The target is a YgiT-type zinc finger domain-containing protein from Bacillota, with this sequence: MKCMKCHNTLHSETGEFSMAINGKSIKVINAPVLHCKNCNSVIISDEVKEKAKEFSKVYLYPDNTLDYAECEAGTIMSVMNLLL

Our starting design is a minibinder of 93 residues: NELEKARRQIKKALILGFLDEFIEISSNRFERHSKAGNTEIASFAASELSGYISLKSALEKIEDPSEETLRSVFKSVFDLRNSFYEKKKAAQQ

In silico complex, binder last:
Amino acid sequence: MKCMKCHNTLHSETGEFSMAINGKSIKVINAPVLHCKNCNSVIISDEVKEKAKEFSKVYLYPDNTLDYAECEAGTIMSVMNLLL
Amino acid sequence: NELEKARRQIKKALILGFLDEFIEISSNRFERHSKAGNTEIASFAASELSGYISLKSALEKIEDPSEETLRSVFKSVFDLRNSFYEKKKAAQQ
């Protein structure tokens, strides 16, 4: 995938971002982000935002932090449980 | 037969991979909450981490685990993770 401003390749990295859910700001950590090293812009896919919204209903910590990798690992494990 | 043994070895490797990932997750969770002074959540993470380490050691020692053993270990990993969140929820009430 290419950066829309500079057409350089976006890099998949682990990072963090904030998002608003029901008027409350939450901090999502350990999330997959797309980073343009030339522009230093960070792009969060719609899929990641939607999953974070669903995860926040159950896994939000009292300090309004959501660990995306923590939750995603559980999702994959639940699918594998059905296959095993 | 050799195909069935190969399938069990693939499952064993997958389960060990999950254990390694959850060891890392629970270790990072412990460190994060310890630094933040959230000692109760940190203690739940330490308990979870200890469980994963024990399961990993036990599974590694079994060269050719049965399907039943593989299922049991995987269920135990699932239960350890769920136990952490149950304890966290109870502590937040």
């Amino acid at each position: 995938m290419k950066c829309m401003k500079c057409h350089n390749t976006l890099h998949s990295e682990t990072g963090e971002f904030s998002m608003a859910i029901n008027g409350k700001s939450i901090k999502v950590i350990n999330a997959p982000v797309l980073h343009c090293k030339n522009c230093n812009s960070v792009i969060i896919s719609d899929e990641v935002k939607e999953k974070a919204k669903e995860f926040s209903k159950v896994y939000l910590y009292p300090d309004n932090t959501l660990d995306y990798a923590e939750c995603e690992a559980g999702t994959i494990m639940s699918v594998m449980n059905l296959l095993l | 037969n050799e195909l069935e043994k190969a399938r069990r070895q693939i499952k064993k490797a997958l389960i060990l991979g999950f254990l390694d990932e959850f060891i890392e997750i629970s270790s990072n969770r412990f460190e994060r909450h310890s630094k933040a002074g959230n000692t109760e959540i940190a203690s739940f993470a330490a308990s979870e981490l200890s469980g994963y380490i024990s399961l990993k050691s036990a599974l590694e020692k079994i060269e050719d685990p049965s399907e039943e053993t593989l299922r049991s270990v995987f269920k135990s990993v699932f239960d350890l993770r769920n136990s952490f969140y149950e304890k966290k929820k109870a502590a937040q009430q």

Let's look at the site. A target helix offers a mostly nonpolar surface, running from Ala73 and Gly74 through Ile76, Met77 and Met80, with Leu84 just beyond. Near its other end sits the acidic Glu70, beside a target loop carrying Tyr59, Tyr61, Pro62 and Asp63. The binder covers this site mainly with its first and third helices.

Every structure and binding outcome here is a prediction from modeled complexes, with nothing measured. Each variant makes one replacement in the best binder so far, which we'll call the incumbent, and is compared with it.

## Variant 1: E21Y

E21Y is predicted to improve binding. On the binder's first helix, Glu21 only grazes target Ala73, whereas tyrosine rests against it, and binder Ile25 also picks up target Ala69. An aromatic ring probably suits this small nonpolar patch better than a carboxylate does. We carry E21Y forward.

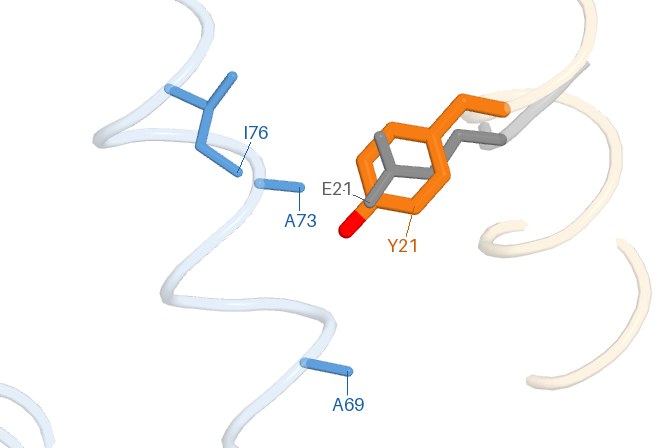
E21Y, with the old side chain in gray, the new one in orange, and target Ala69, Ala73 and Ile76 in blue. These views use one predicted model apiece and draw its polar contacts as dashes; the text follows the consensus of the predictions, so the two can differ.

## Variant 2: K88A

In models of the complex, the K88A variant binds less favorably than the incumbent. Lys88, on the binder's third helix, hydrogen-bonds to the backbone of target Leu60 and lies against Tyr61. Alanine does neither and merely brushes target Pro62. Other contacts shift too, but lost reach is the likely cost, and we keep lysine.

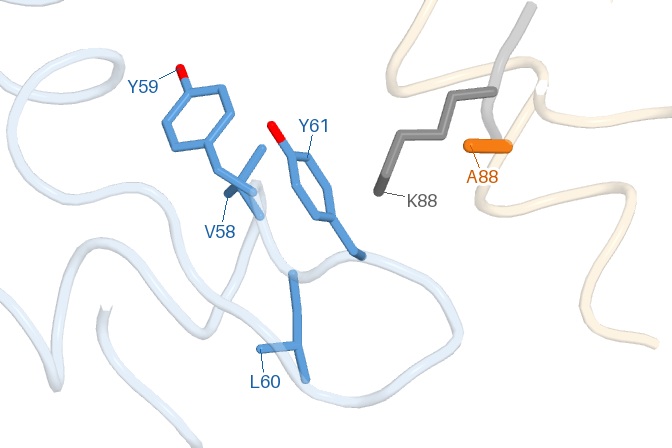
K88A beside target Val58, Tyr59, Leu60 and Tyr61.

## Variant 3: K11Y

The bottom line on K11Y is poorer predicted binding. At this first-helix position, lysine and tyrosine both touch target Leu84, so the contacts don't explain the difference. Lysine stays.

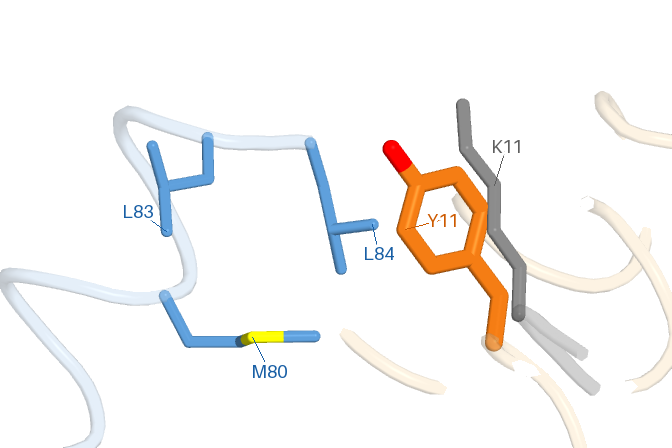
K11Y near target Met80, Leu83 and Leu84.

## Variant 4: R81Y

R81Y is predicted to weaken binding greatly. From the binder's third helix, Arg81 lies across target Gly74 and Met77 and hydrogen-bonds to the backbone of Glu70. With tyrosine, the binder cannot be placed reliably. Perhaps a rigid ring fits poorly where a flexible chain ran along the target helix. We keep arginine.

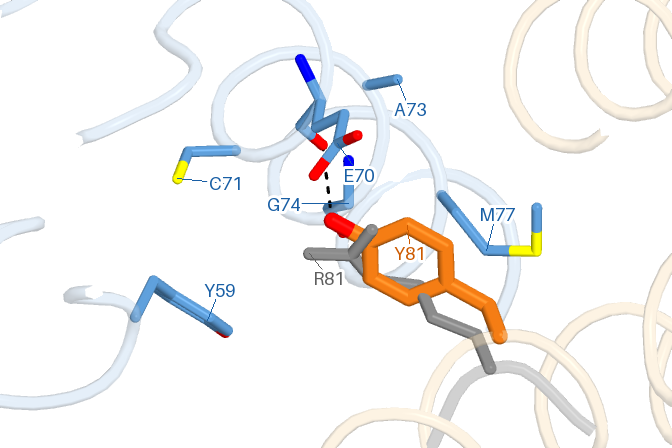
R81Y with target residues including Glu70, Gly74 and Met77.

## Variant 5: F22Y

Modeled with the target, the F22Y variant binds less well than the incumbent. Phe22, on the binder's first helix, sits against target Ala73 and Met77. Tyrosine keeps both contacts and adds a hydrogen bond to the Ala73 backbone. That bond may not repay the cost of taking a hydroxyl out of water, and phenylalanine stays.

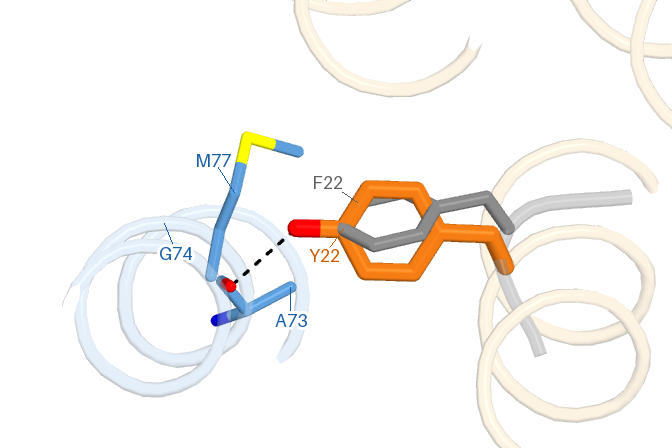
F22Y facing target Ala73, Gly74 and Met77.

## Variant 6: R81Q

For R81Q, the prediction comes down to much poorer binding. Glutamine can donate hydrogen bonds, but it is shorter than arginine and uncharged, so it may be unable to span target Glu70, Gly74 and Met77. No dependable complex emerges to check that idea, and the incumbent stands.

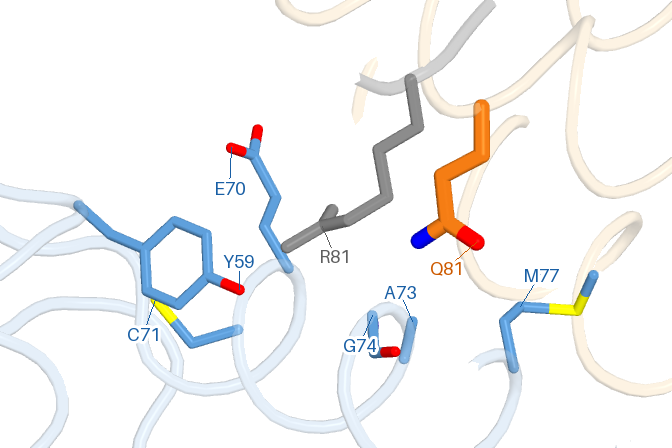
R81Q near target Tyr59, Glu70, Gly74 and Met77.

## Variant 7: R29T

R29T sharply weakens predicted binding. Arg29, on the binder's first helix, hydrogen-bonds to target Tyr61 and forms a salt bridge with Glu70. With threonine, the bound arrangement is uncertain. This short, branched residue plausibly lacks the reach or charge needed here, and it is less comfortable in a helix. We set it aside.

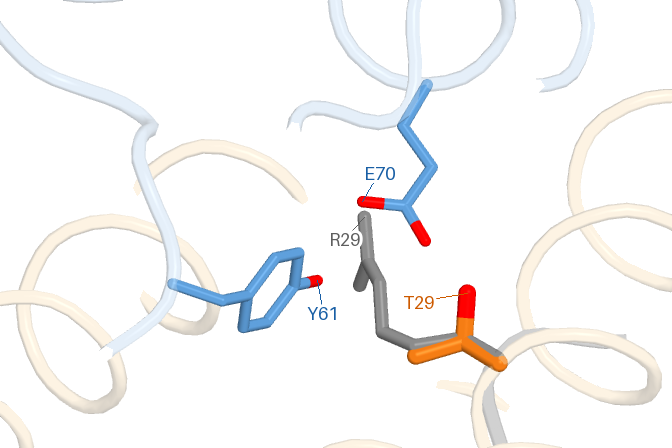
R29T laid onto the incumbent's pose, with target Tyr61 and Glu70.

## Variant 8: R81P

The R81P variant is computed to bind far less favorably than the incumbent. We lose the side chain that met target Glu70, Gly74 and Met77, and get no trustworthy placement. Proline also lacks a backbone amide hydrogen, so it may disrupt the binder's third helix. Arginine stays again.

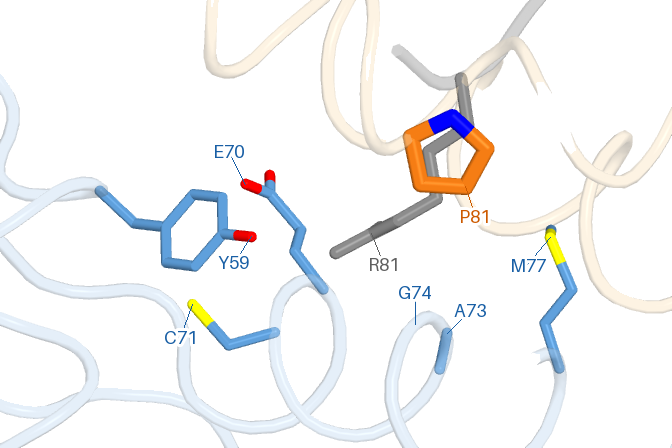
R81P superimposed on the incumbent's pose, near target Glu70, Gly74 and Met77.

## Variant 9: Y85V

The upshot of Y85V is much poorer predicted binding. Tyr85, on the binder's third helix, leans on target Tyr59 and hydrogen-bonds to Glu70. Valine is probably too short to fill that space, though its model is too uncertain to show contacts. We keep tyrosine.

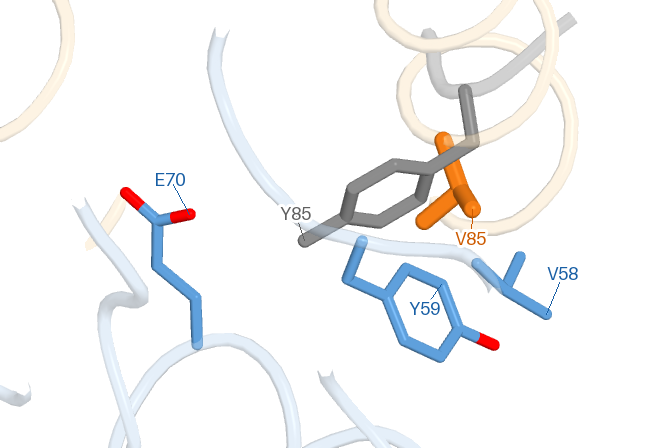
Y85V laid onto the incumbent's pose, with target Tyr59 and Glu70.

## Variant 10: F74P

F74P is expected to weaken binding severely. Phe74, on the binder's third helix, touches target Met77, Met80, Asn81 and Leu84, while proline yields no convincing complex. Either the missing ring or a distorted helix could be responsible, and this variant alone can't separate them. The incumbent holds.

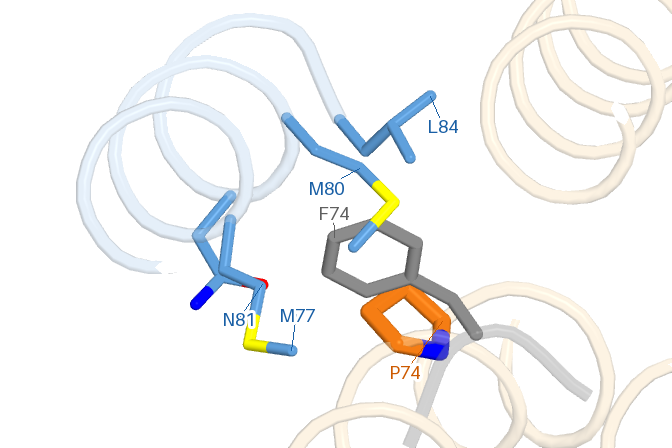
F74P among target Met77, Met80, Asn81 and Leu84.

## Variant 11: Y85F

In the modeled complex, the Y85F variant binds about as favorably as the incumbent. Phenylalanine gives up the hydrogen bond but still lies against target Tyr59 and Glu70. Set beside valine, this suggests that the ring matters more than the hydroxyl. With no gain, we retain tyrosine.

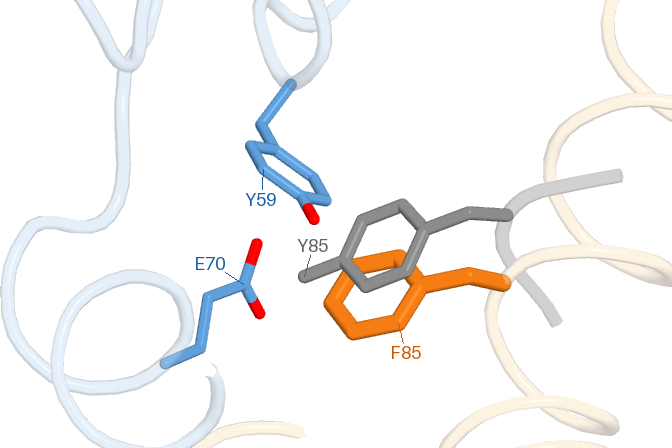
Y85F beside target Tyr59 and Glu70.

## Variant 12: I41A

The bottom line on I41A is a large loss of predicted binding. Ile41 reaches from the binder's second helix to target Tyr61, and with alanine the binder's position is unresolved. The larger side chain may support both the target loop and the binder's own packing. Isoleucine stays.

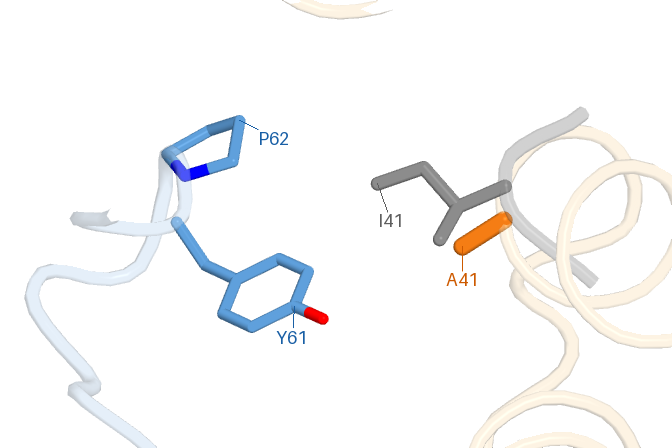
I41A superimposed on the incumbent's pose, with target Tyr61 and Pro62.

## Variant 13: H33F

H33F improves predicted binding. Both rings meet target Tyr61 from the binder's first helix, but the less polar phenylalanine may be the better partner. Nearby, binder Arg32 leaves target Ile29 and Asp67 for a salt bridge with Asp63 and a hydrogen bond to Thr65. Binder Ile41 gains target Pro62, while binder Ile25 loses target Ala69. These shifts may contribute too. H33F joins E21Y in the incumbent.

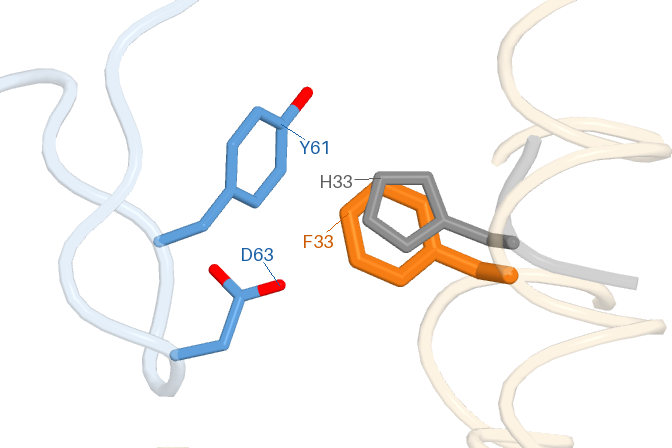
H33F beside target Tyr61 and Asp63.

## Variant 14: F74N

Modeled with the target, the F74N variant binds about as well as the incumbent. Asparagine gives up the ring's contacts with target Met77 and Met80, keeps Leu84 and hydrogen-bonds to Asn81. So the ring looks replaceable, and proline's trouble here probably lay in the backbone. We don't carry the replacement forward.

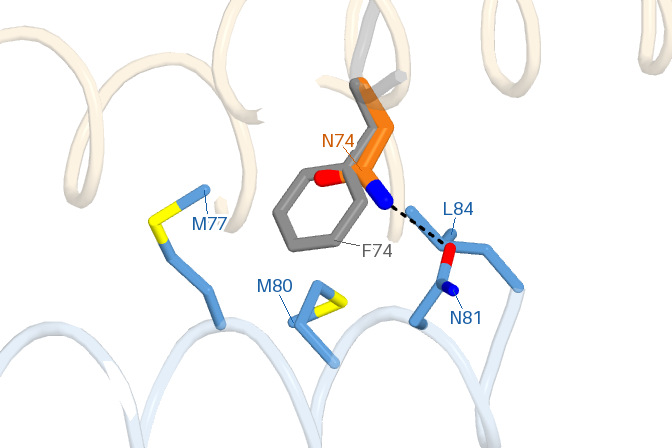
F74N among target Met77, Met80, Asn81 and Leu84.

## Variant 15: Y85L

For Y85L, the verdict is far poorer predicted binding. Leucine still meets target Tyr59 but loses Glu70, and new contacts elsewhere don't compensate. Tyrosine and phenylalanine both reach the two residues, so this position seems to need a long, flat ring as well as nonpolar character. Tyrosine stays.

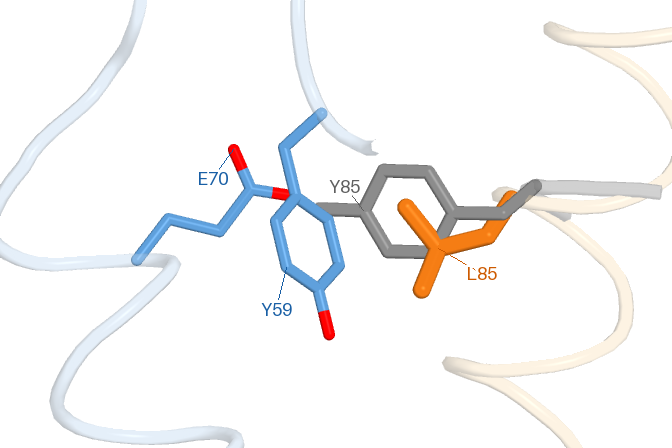
Y85L beside target Tyr59 and Glu70.

## Variant 16: F22Y

F22Y, now alongside H33F, is predicted to weaken binding. Tyrosine hydrogen-bonds to the backbone of target Ala73 and Gly74 and keeps Met77, but no longer nestles against Ala73. Binder Arg81 also loses its bond to the backbone of target Glu70. In both backgrounds, then, the hydroxyl seems to cost more than it earns, and we keep phenylalanine.

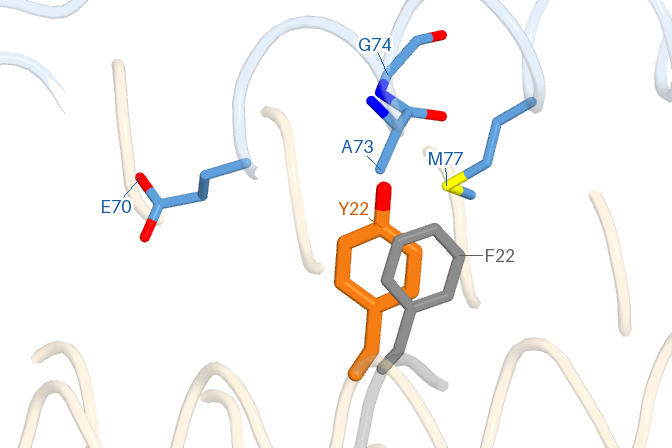
F22Y with target Glu70, Ala73, Gly74 and Met77.

## Variant 17: R29K

In models of the complex, the R29K variant binds more favorably than the incumbent. Lysine lies against target Tyr61, giving up arginine's hydrogen bond to it and the salt bridge with Glu70. Binder Tyr21 gains a hydrogen bond to the backbone of target Glu70 as binder Arg81 loses its own. Binder Arg32 and Phe33 settle against target Thr65 and Pro62, respectively, while binder Ile41 and Lys88 leave target Tyr61.

No single contact explains the gain. Recalling threonine, we can infer that this position favors a long, flexible, positive side chain, even without the salt bridge. We keep R29K.

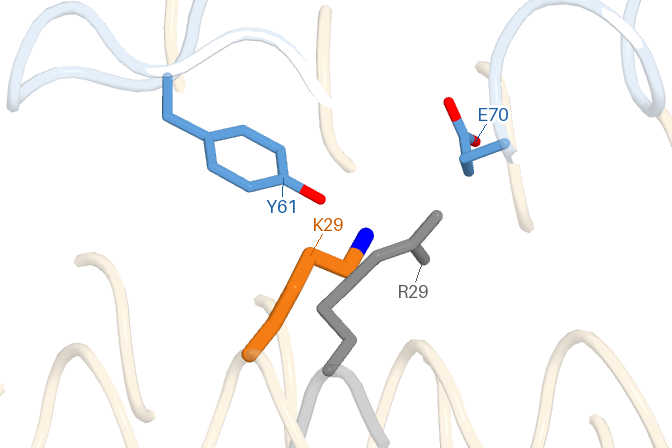
R29K beside target Tyr61 and Glu70.

## What the target wants

The best design combines E21Y, H33F and R29K, and is predicted to bind far better than the start: NELEKARRQIKKALILGFLDYFIEISSNKFERFSKAGNTEIASFAASELSGYISLKSALEKIEDPSEETLRSVFKSVFDLRNSFYEKKKAAQQ

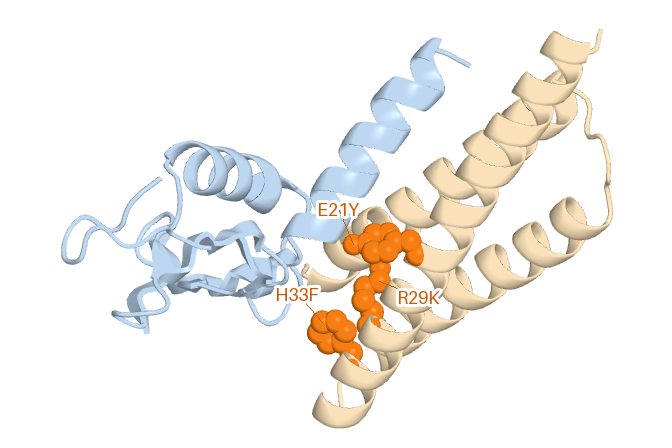
The final complex, with the target in pale blue, the binder in pale orange, and the E21Y, R29K and H33F side chains as orange spheres.

Along the target helix, the predictions favor aromatic cover, with binder Tyr21 over target Ala73 and binder Phe22 over target Ala73 and Met77. Binder Phe18, Val77 and Phe78 also surround that methionine, though no variant tests them.

Around target Glu70 and Tyr59, they favor a tyrosine or phenylalanine ring at binder position 85 and arginine at 81, which forms a salt bridge with that glutamate in the final model. At the target loop, they favor binder Phe33 and Ile41 for nonpolar bulk, and Lys29 and Lys88 for reach. Near target Leu84, binder position 74 accepts phenylalanine or asparagine, while 11 does better with lysine than tyrosine.

Finally, the predictions advise against proline at binder positions 74 and 81, tyrosine or glutamine at 81, short side chains at 29, 41 and 88, valine or leucine at 85, and a hydroxyl on the ring at 22, even when it adds hydrogen bonds.